# Side-chain chemistry of a minibinder against a KTSC domain

A surface that mixes exposed hydrocarbon with flexible polar and charged side chains poses a problem of balance. A binder must cover the nonpolar atoms while compensating the polar groups for the water they lose. The target here, a KTSC domain-containing protein from Flavobacteriaceae, presented such a surface to a 92-residue minibinder.

Target sequence: MERYRNSSGNSPITHFHISDNSISVWFKDGKKNPYIYPVYEIGNYHFQQLIQRAISGKGLSSYINQNVRNDFIK

Starting binder: SKEEVKQMRRQIELYLKYFLRLYKLAGGPASLKKKYKELQAIVKKVKSDPKISKSEKALDKIIDLFEKETQKAMAAANAQEAKEAAAAKKNQ

Folding the sequences together gives this model.
Amino acid sequence: MERYRNSSGNSPITHFHISDNSISVWFKDGKKNPYIYPVYEIGNYHFQQLIQRAISGKGLSSYINQNVRNDFIK
Amino acid sequence: SKEEVKQMRRQIELYLKYFLRLYKLAGGPASLKKKYKELQAIVKKVKSDPKISKSEKALDKIIDLFEKETQKAMAAANAQEAKEAAAAKKNQ
Repeated sequence: MERYRNSSGNSPITHFHISDNSISVWFKDGKKNPYIYPVYEIGNYHFQQLIQRAISGKGLSSYINQNVRNDFIK
Repeated sequence: SKEEVKQMRRQIELYLKYFLRLYKLAGGPASLKKKYKELQAIVKKVKSDPKISKSEKALDKIIDLFEKETQKAMAAANAQEAKEAAAAKKNQ
């Protein structure tokens, strides 16, 4: 589990974890933490975009909301 | 701050790990293997040289470099995936 750098200071994301086939995201006050985004659901393009933003600490929450909002494991 | 430089060093390590993943997804091209070795050497310097490991300015420059190089590797991995998908359609 990695701490999300949150470069803007305004993201609700606190932590993330990257596995071979999913990325897990923790939201402040999130009711389903972790939110797990598997590559088989979101596709490789979105998976790489989430990983890059998670590591950079910038734009992860907005990307999720715009592109994969409901694609986490229920 | 001490906490900020610790976070920046971890971020650099995560980029290197992610670069290796992208290199494999790109099909292991020689140019990315060479670049991976170069980035590996930089991480070694980050760990061994306090003038780098404790400097936000030096670490920020390294983060910028690693971010740029992982974006290039990501483009290569995406191109390789598209090529493999096209080849799979031909074999149907």

All structures and binding effects described here were model predictions, and experiments might show otherwise. Each mutant was made from the incumbent, the best design up to that point, and compared with it.

## The face of helix 1

Binder helix 1 ran from the target's loop residues E2, R3 and R5 across a helix bearing Q48, I51, Q52 and I55. Binder helix 4 also met that target helix.

The first mutant was Q7W/E67T. Binder Q7 had hydrogen-bonded to the backbone of target R3 and rested against R5, while E67, on helix 4, had hydrogen-bonded to target Q52. The mutant was predicted to be a far poorer binder. No reliable binding geometry emerged, so the cause could not be traced to either change.

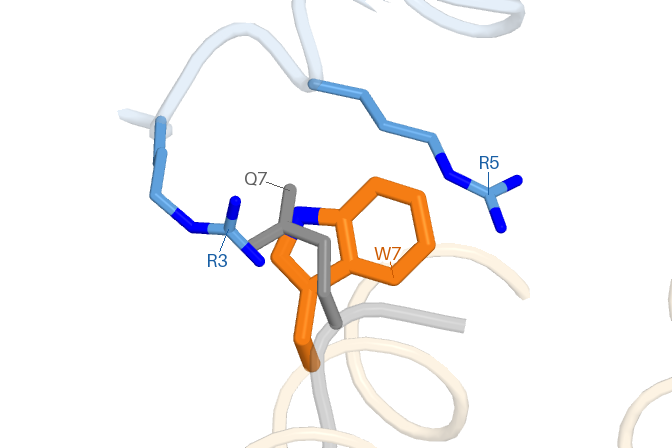
Q7W beside target R3 and R5, with the old side chain in gray, the new one in orange and target residues in blue. These views use one predicted model apiece and draw its polar contacts as dashes; the text goes by what most predictions agree on, which may be fewer bonds.

In Q7L/M8R, the same glutamine was replaced along with M8, which had only grazed target R5. Predicted affinity improved, and this became the incumbent. L7 lay against target R3, and R8 against target R5 despite their like charges. The salt bridge to R5 passed from binder E4 to D60. Arginines can stack when a carboxylate is nearby, which may have helped, although the two changes were not separated.

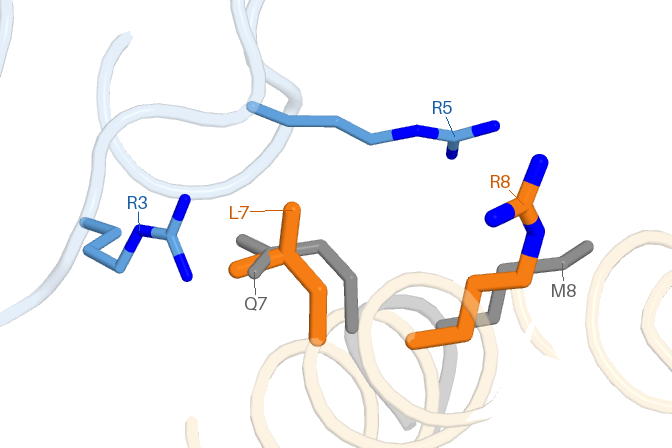
Q7L/M8R beside target R3 and R5.

Y15F/Y18L altered the middle of helix 1. Both tyrosines had touched target I55, and Y18 had also met I51 and Q52 and hydrogen-bonded to Q48. The pair was likely beneficial for binding and was carried forward. F15 covered target I55 and S56, L18 retained I51, Q52 and I55, and binder L22 and N78 reached target Q48 and Y45, respectively. A patch built around isoleucines plausibly suited side chains with no hydroxyl to bury, even at the cost of hydrogen bonds.

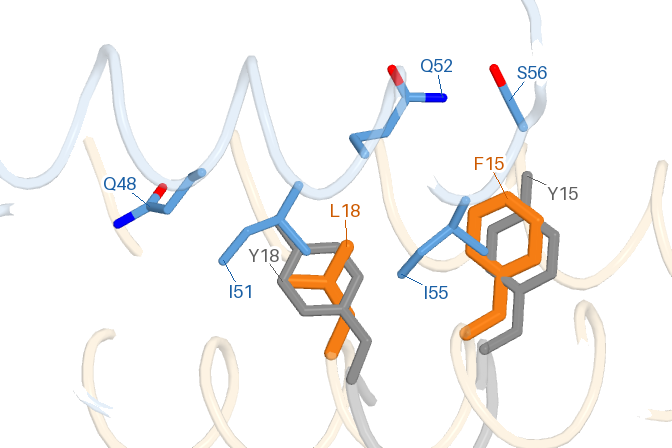
Y15F/Y18L with target Q48, I51, Q52, I55 and S56.

## Polar side chains on helices 1 and 4

N78M replaced the helix 4 asparagine that rested on target Y45. Predicted binding persisted unchanged, and the incumbent stayed. Methionine met the same ring, suggesting that the contact did not depend on an amide.

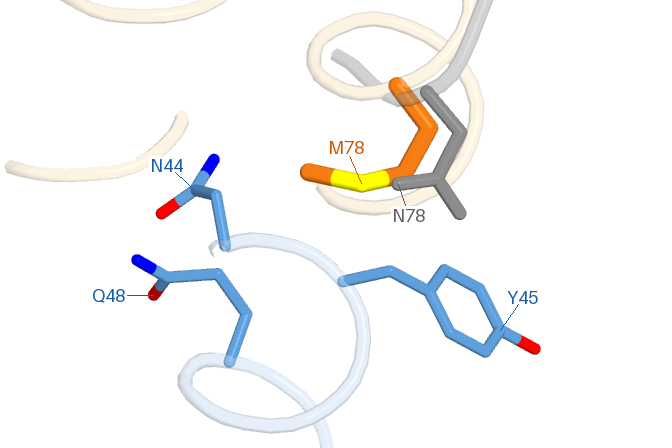
N78M near target N44, Y45 and Q48.

R8W exchanged the arginine lying against target R5 for an aromatic residue. It was likely a poorer binder. Tryptophan still contacted R5, but the salt bridges from binder D60 to R5 and from binder E4 to target R3 disappeared. The rigid indole may have fitted this charged cluster less well than a flexible arginine.

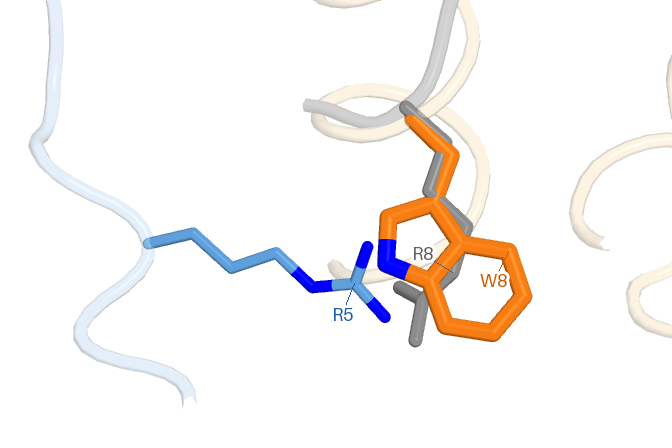
R8W beside target R5.

D60Y removed the helix 4 carboxylate paired with target R5. Computed affinity showed no real departure from the incumbent's. Tyrosine only brushed R5 and the E4 salt bridge again vanished, while binder L25 gained contact with target Q48. The loss of those two salt bridges was therefore unlikely to be the whole explanation for R8W.

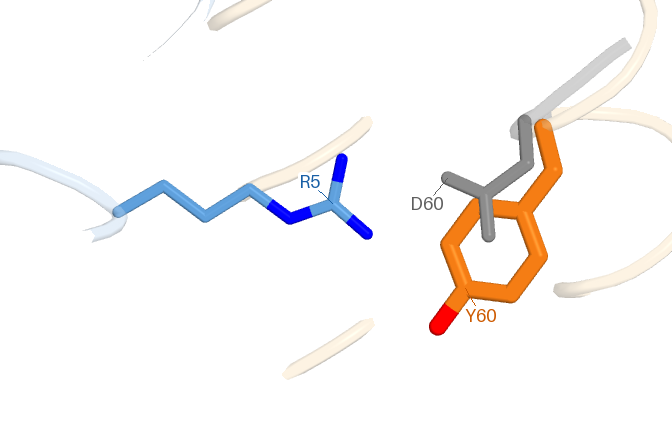
D60Y beside target R5.

E67D/E81D shortened two helix 4 glutamates. E67 had engaged target Q52 and K58, and E81 had hydrogen-bonded to target N44. The pair was likely neutral for binding and was not kept. D67 retained the hydrogen bond to Q52 but lost the K58 salt bridge, and D81 made no lasting contact. Such exposed polar pairings may gain little over contact with water.

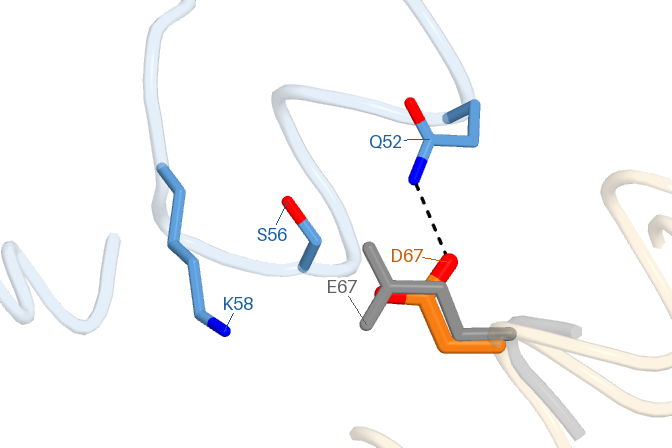
E67D with target Q52, S56 and K58.

E4Y/R21V changed widely separated positions on helix 1. E4 had paired with target R3, while R21 had hydrogen-bonded to the backbone of target D20 and leaned on F47. Predicted binding deteriorated sharply. Y4 lost touch with the target, V21 scarcely reached F47, and binder L7 and R8 came away from the target's arginines. Since the E4 salt bridge had been lost harmlessly in D60Y, suspicion fell on valine's short reach and lack of a side-chain donor, though neither change was isolated.

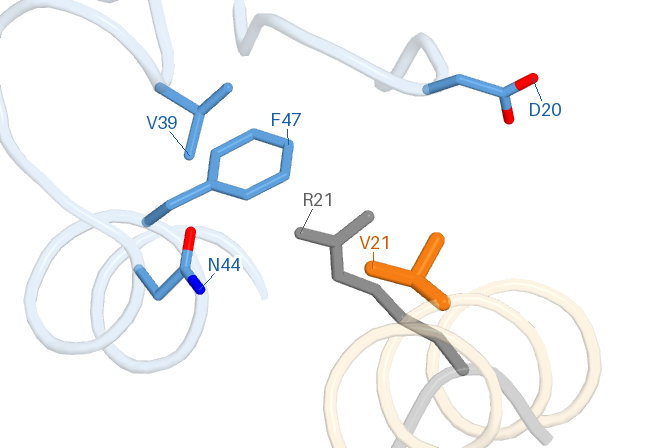
R21V near target D20, V39, N44 and F47.

Q11D replaced a helix 1 glutamine that hydrogen-bonded to target R5 and to the backbone of I55 and S56. The mutant was expected to bind more weakly. Aspartate formed a salt bridge with R5 and touched I55, but the backbone bonds were gone, as were the contacts of binder L7 and R8 with R5. An amide can donate hydrogen bonds to backbone carbonyls whereas a carboxylate cannot, which probably outweighed the new ion pair.

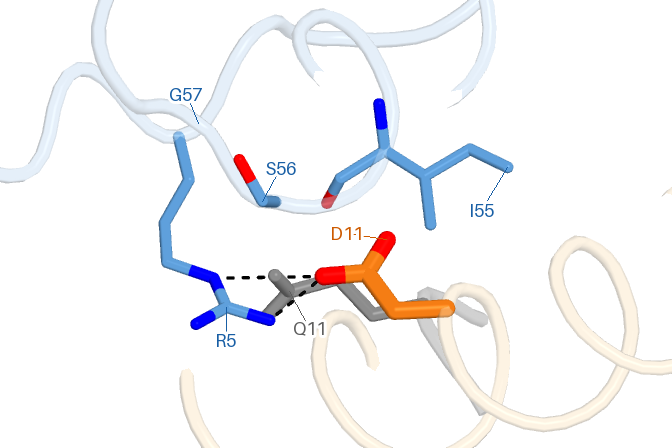
Q11D with target R5, I55, S56 and G57.

E81H revisited the glutamate bonded to target N44. Predicted affinity did not shift appreciably. Histidine made no persistent contact with the target, so, as with aspartate, the N44 bond appeared dispensable.

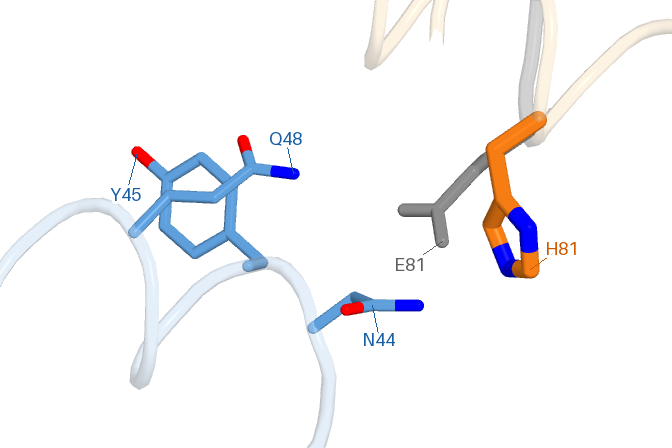
E81H near target N44, Y45 and Q48.

N78R put a positive charge in place of the asparagine beside target Y45. It was likely neutral for binding. Arginine rested on the ring as asparagine and methionine had, pointing to a position largely indifferent to polarity.

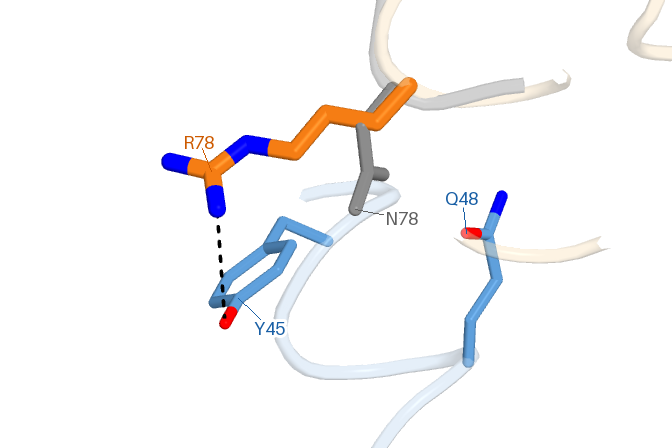
N78R near target Y45 and Q48.

## Nonpolar side chains and their neighbours

F66M changed a helix 4 residue that had no regular contact with the target. Modelled binding remained about the same. Methionine also stayed clear of the target, and the E4 salt bridge to target R3 lapsed once more without evident cost.

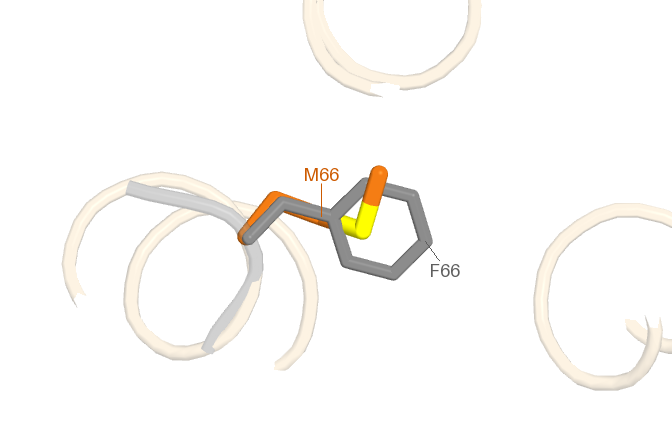
F66M, with no target residue close enough to be drawn.

E4W/L22V replaced the glutamate paired with target R3 and the leucine resting on target Q48. The mutant was likely on par with the incumbent, which was retained. Both new side chains merely skimmed those partners, while binder Q71 gained contact with target Q52. Tolerance of a large aromatic residue at position 4 strengthened the suspicion that R21V had driven the earlier decline.

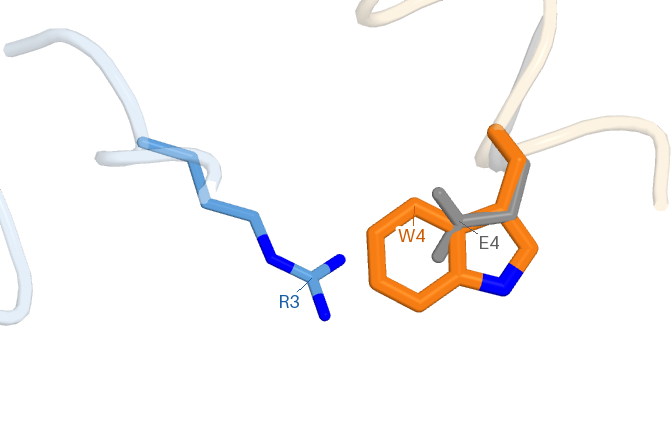
E4W beside target R3.

L14D introduced a charge where a helix 1 leucine had touched target E2, F16 and I55. Computed affinity was essentially unaltered, and the change was not adopted. Aspartate kept the I55 contact but lost F16 and sat near the like charge of E2, and binder Q11 lost its bond to the target S56 backbone. These changes looked unfavourable, and the contacts did not explain the tolerance.

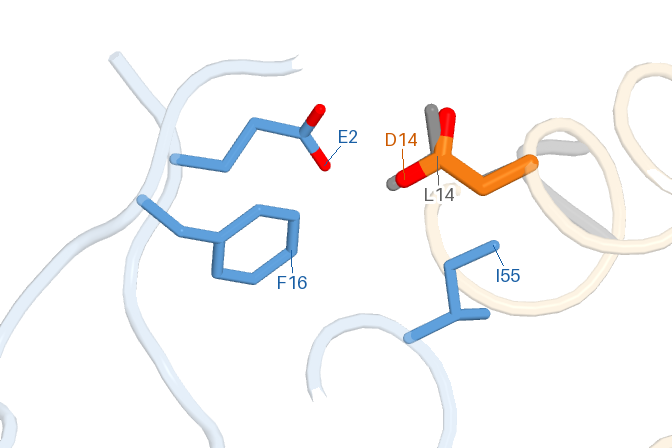
L14D with target E2, F16 and I55.

E4D/F15H shortened the partner of target R3 and replaced the phenylalanine covering target I55 and S56. The pair was likely detrimental to binding. D4 no longer reached the target and H15 touched only I55. Hydrogen bonds from binder Q11 to target S56 and from binder E67 to target Q52 were also lost. Given the tolerance at position 4, the polar imidazole on a nonpolar patch was the likelier, though unproven, cause.

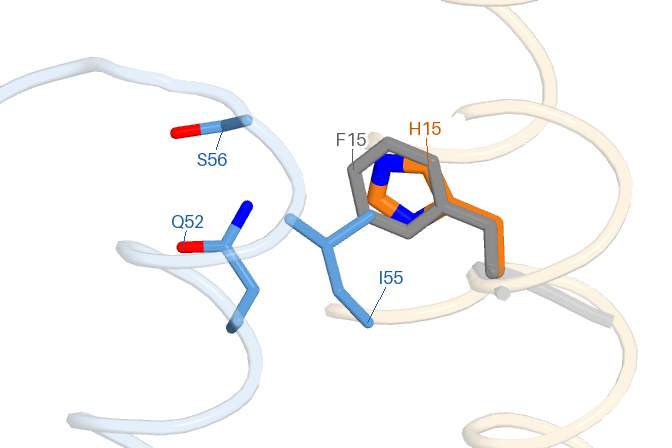
F15H with target Q52, I55 and S56.

M74I replaced a helix 4 methionine that lay across target Q48 and Q52. Predicted binding improved, and the mutant became the incumbent. Isoleucine kept those partners and added target Y45 and Q49. Nearby, binder F15 reached target Q52, and binder E67 now bonded to Q52 through its backbone and also hydrogen-bonded to target S56. The compact, branched side chain probably seated helix 4 more snugly, a gain attributable to this change alone.

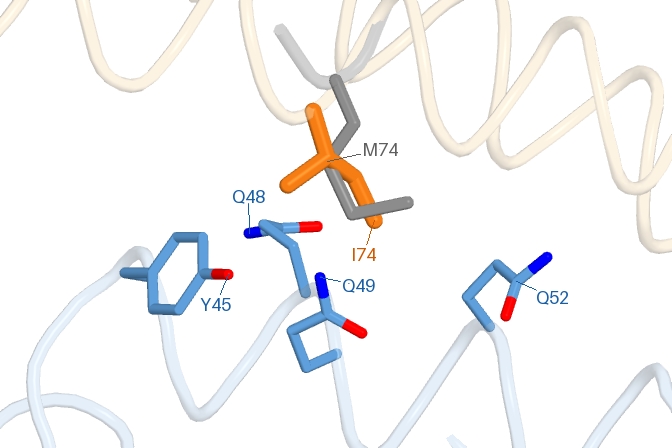
M74I with target Y45, Q48, Q49 and Q52.

L14I/L22Y altered the leucine touching target E2, F16 and I55 and the one touching target Q48. The mutant was predicted to be a much poorer binder, and no dependable complex was obtained. Tyrosine might have crowded the interface, or the β-branched isoleucine might have fitted badly in helix 1, but there were no contacts from which to decide.

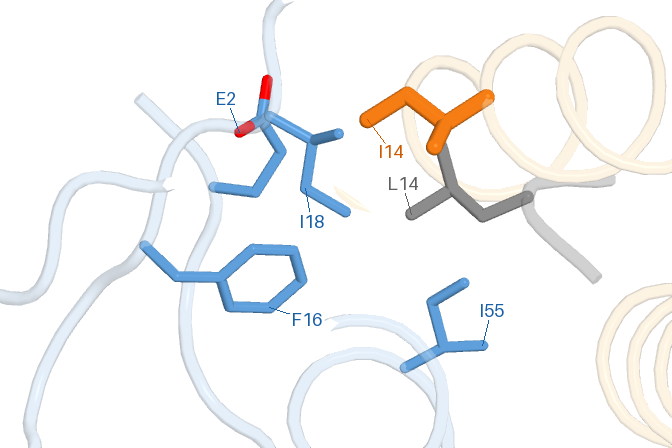
L14I near target E2, F16, I18 and I55.

E67G/I74L removed the side chain engaging target S56 and K58, and moved the branch point of the residue spanning target Y45, Q48, Q49 and Q52. Predicted affinity declined. G67 kept only the backbone bond to Q52, L74 lost Q52, and hydrogen bonds from binder Q71 to target Q49 and from binder E81 to target N44 disappeared. Either glycine's weak helix propensity or leucine's different shape could have loosened helix 4.

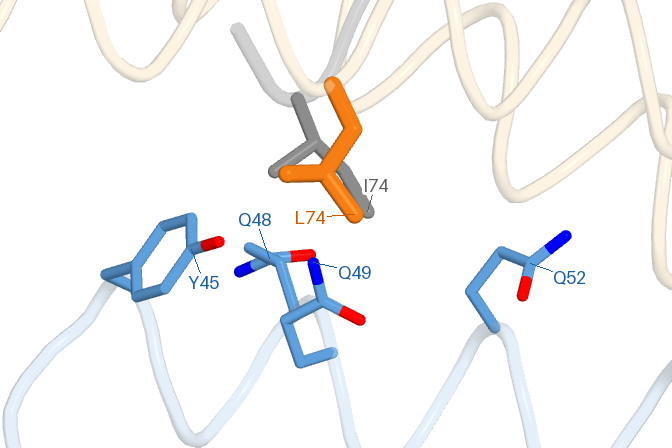
I74L with target Y45, Q48, Q49 and Q52.

R8M/E67S restored the original methionine in place of the arginine against target R5 and shortened the glutamate contacting target Q52, S56 and K58. The pair was likely detrimental to binding. M8 touched R5, whose salt bridge reverted from binder D60 to E4. S67 hydrogen-bonded to Q52 but lost S56 and K58, and binder T70 lost its bond to Q52. The decline was consistent with a preference for arginine at position 8, an acid at 67, or both.

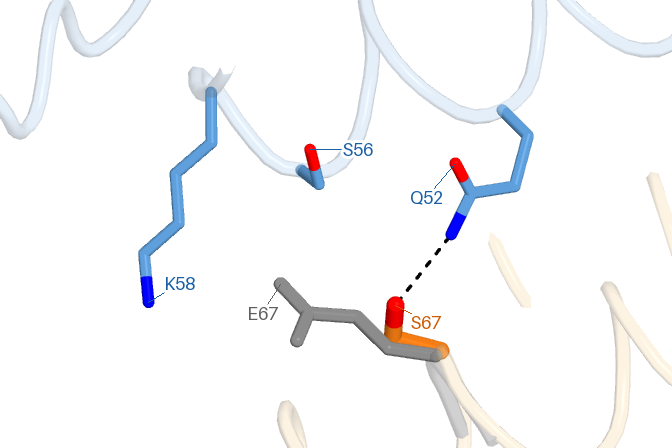
E67S with target Q52, S56 and K58.

## What the site asked of a binder

The best design overall carried Q7L/M8R/Y15F/Y18L/M74I. It was predicted to bind far better than the starting design, with a confidently modelled interface.

Final binder: SKEEVKLRRRQIELFLKLFLRLYKLAGGPASLKKKYKELQAIVKKVKSDPKISKSEKALDKIIDLFEKETQKAIAAANAQEAKEAAAAKKNQ

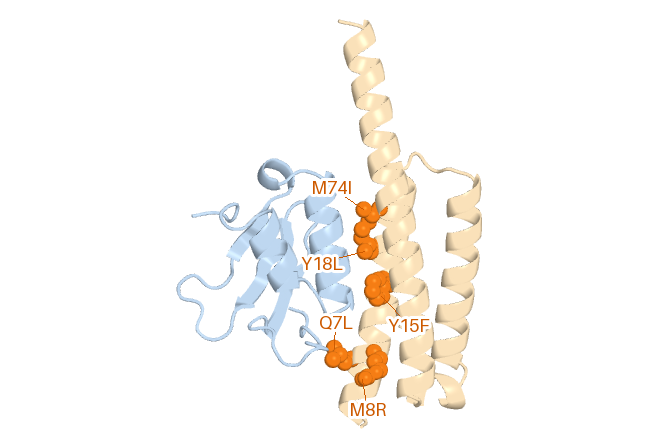
The final complex, with the target in pale blue, the binder in pale orange and side chains that differ from the start as orange spheres.

The predictions favoured a nonpolar centre, with binder F15 and L18 covering the patch formed by target I51, Q52 and I55, and I74 fitted among target Y45, Q48, Q49 and Q52. Around it they favoured polar side chains able to reach the target's backbone, most clearly Q11 at target I55 and S56, and more tentatively R21 at target D20. Binder L7 and R8 together suited the target's R3 and R5. An acid at binder position 67 seemed worth keeping, although glycine, serine and threonine there were only tested alongside other changes.

Binder positions 4, 60, 66, 78 and 81 tolerated substitution, as did position 14 with aspartate, and individual salt bridges seemed to matter little. The predictions argued directly against tryptophan at 8 and aspartate at 11. With less certainty, because each came paired with another change, they argued against tryptophan at 7, isoleucine at 14, histidine at 15, valine at 21, tyrosine at 22 and leucine at 74.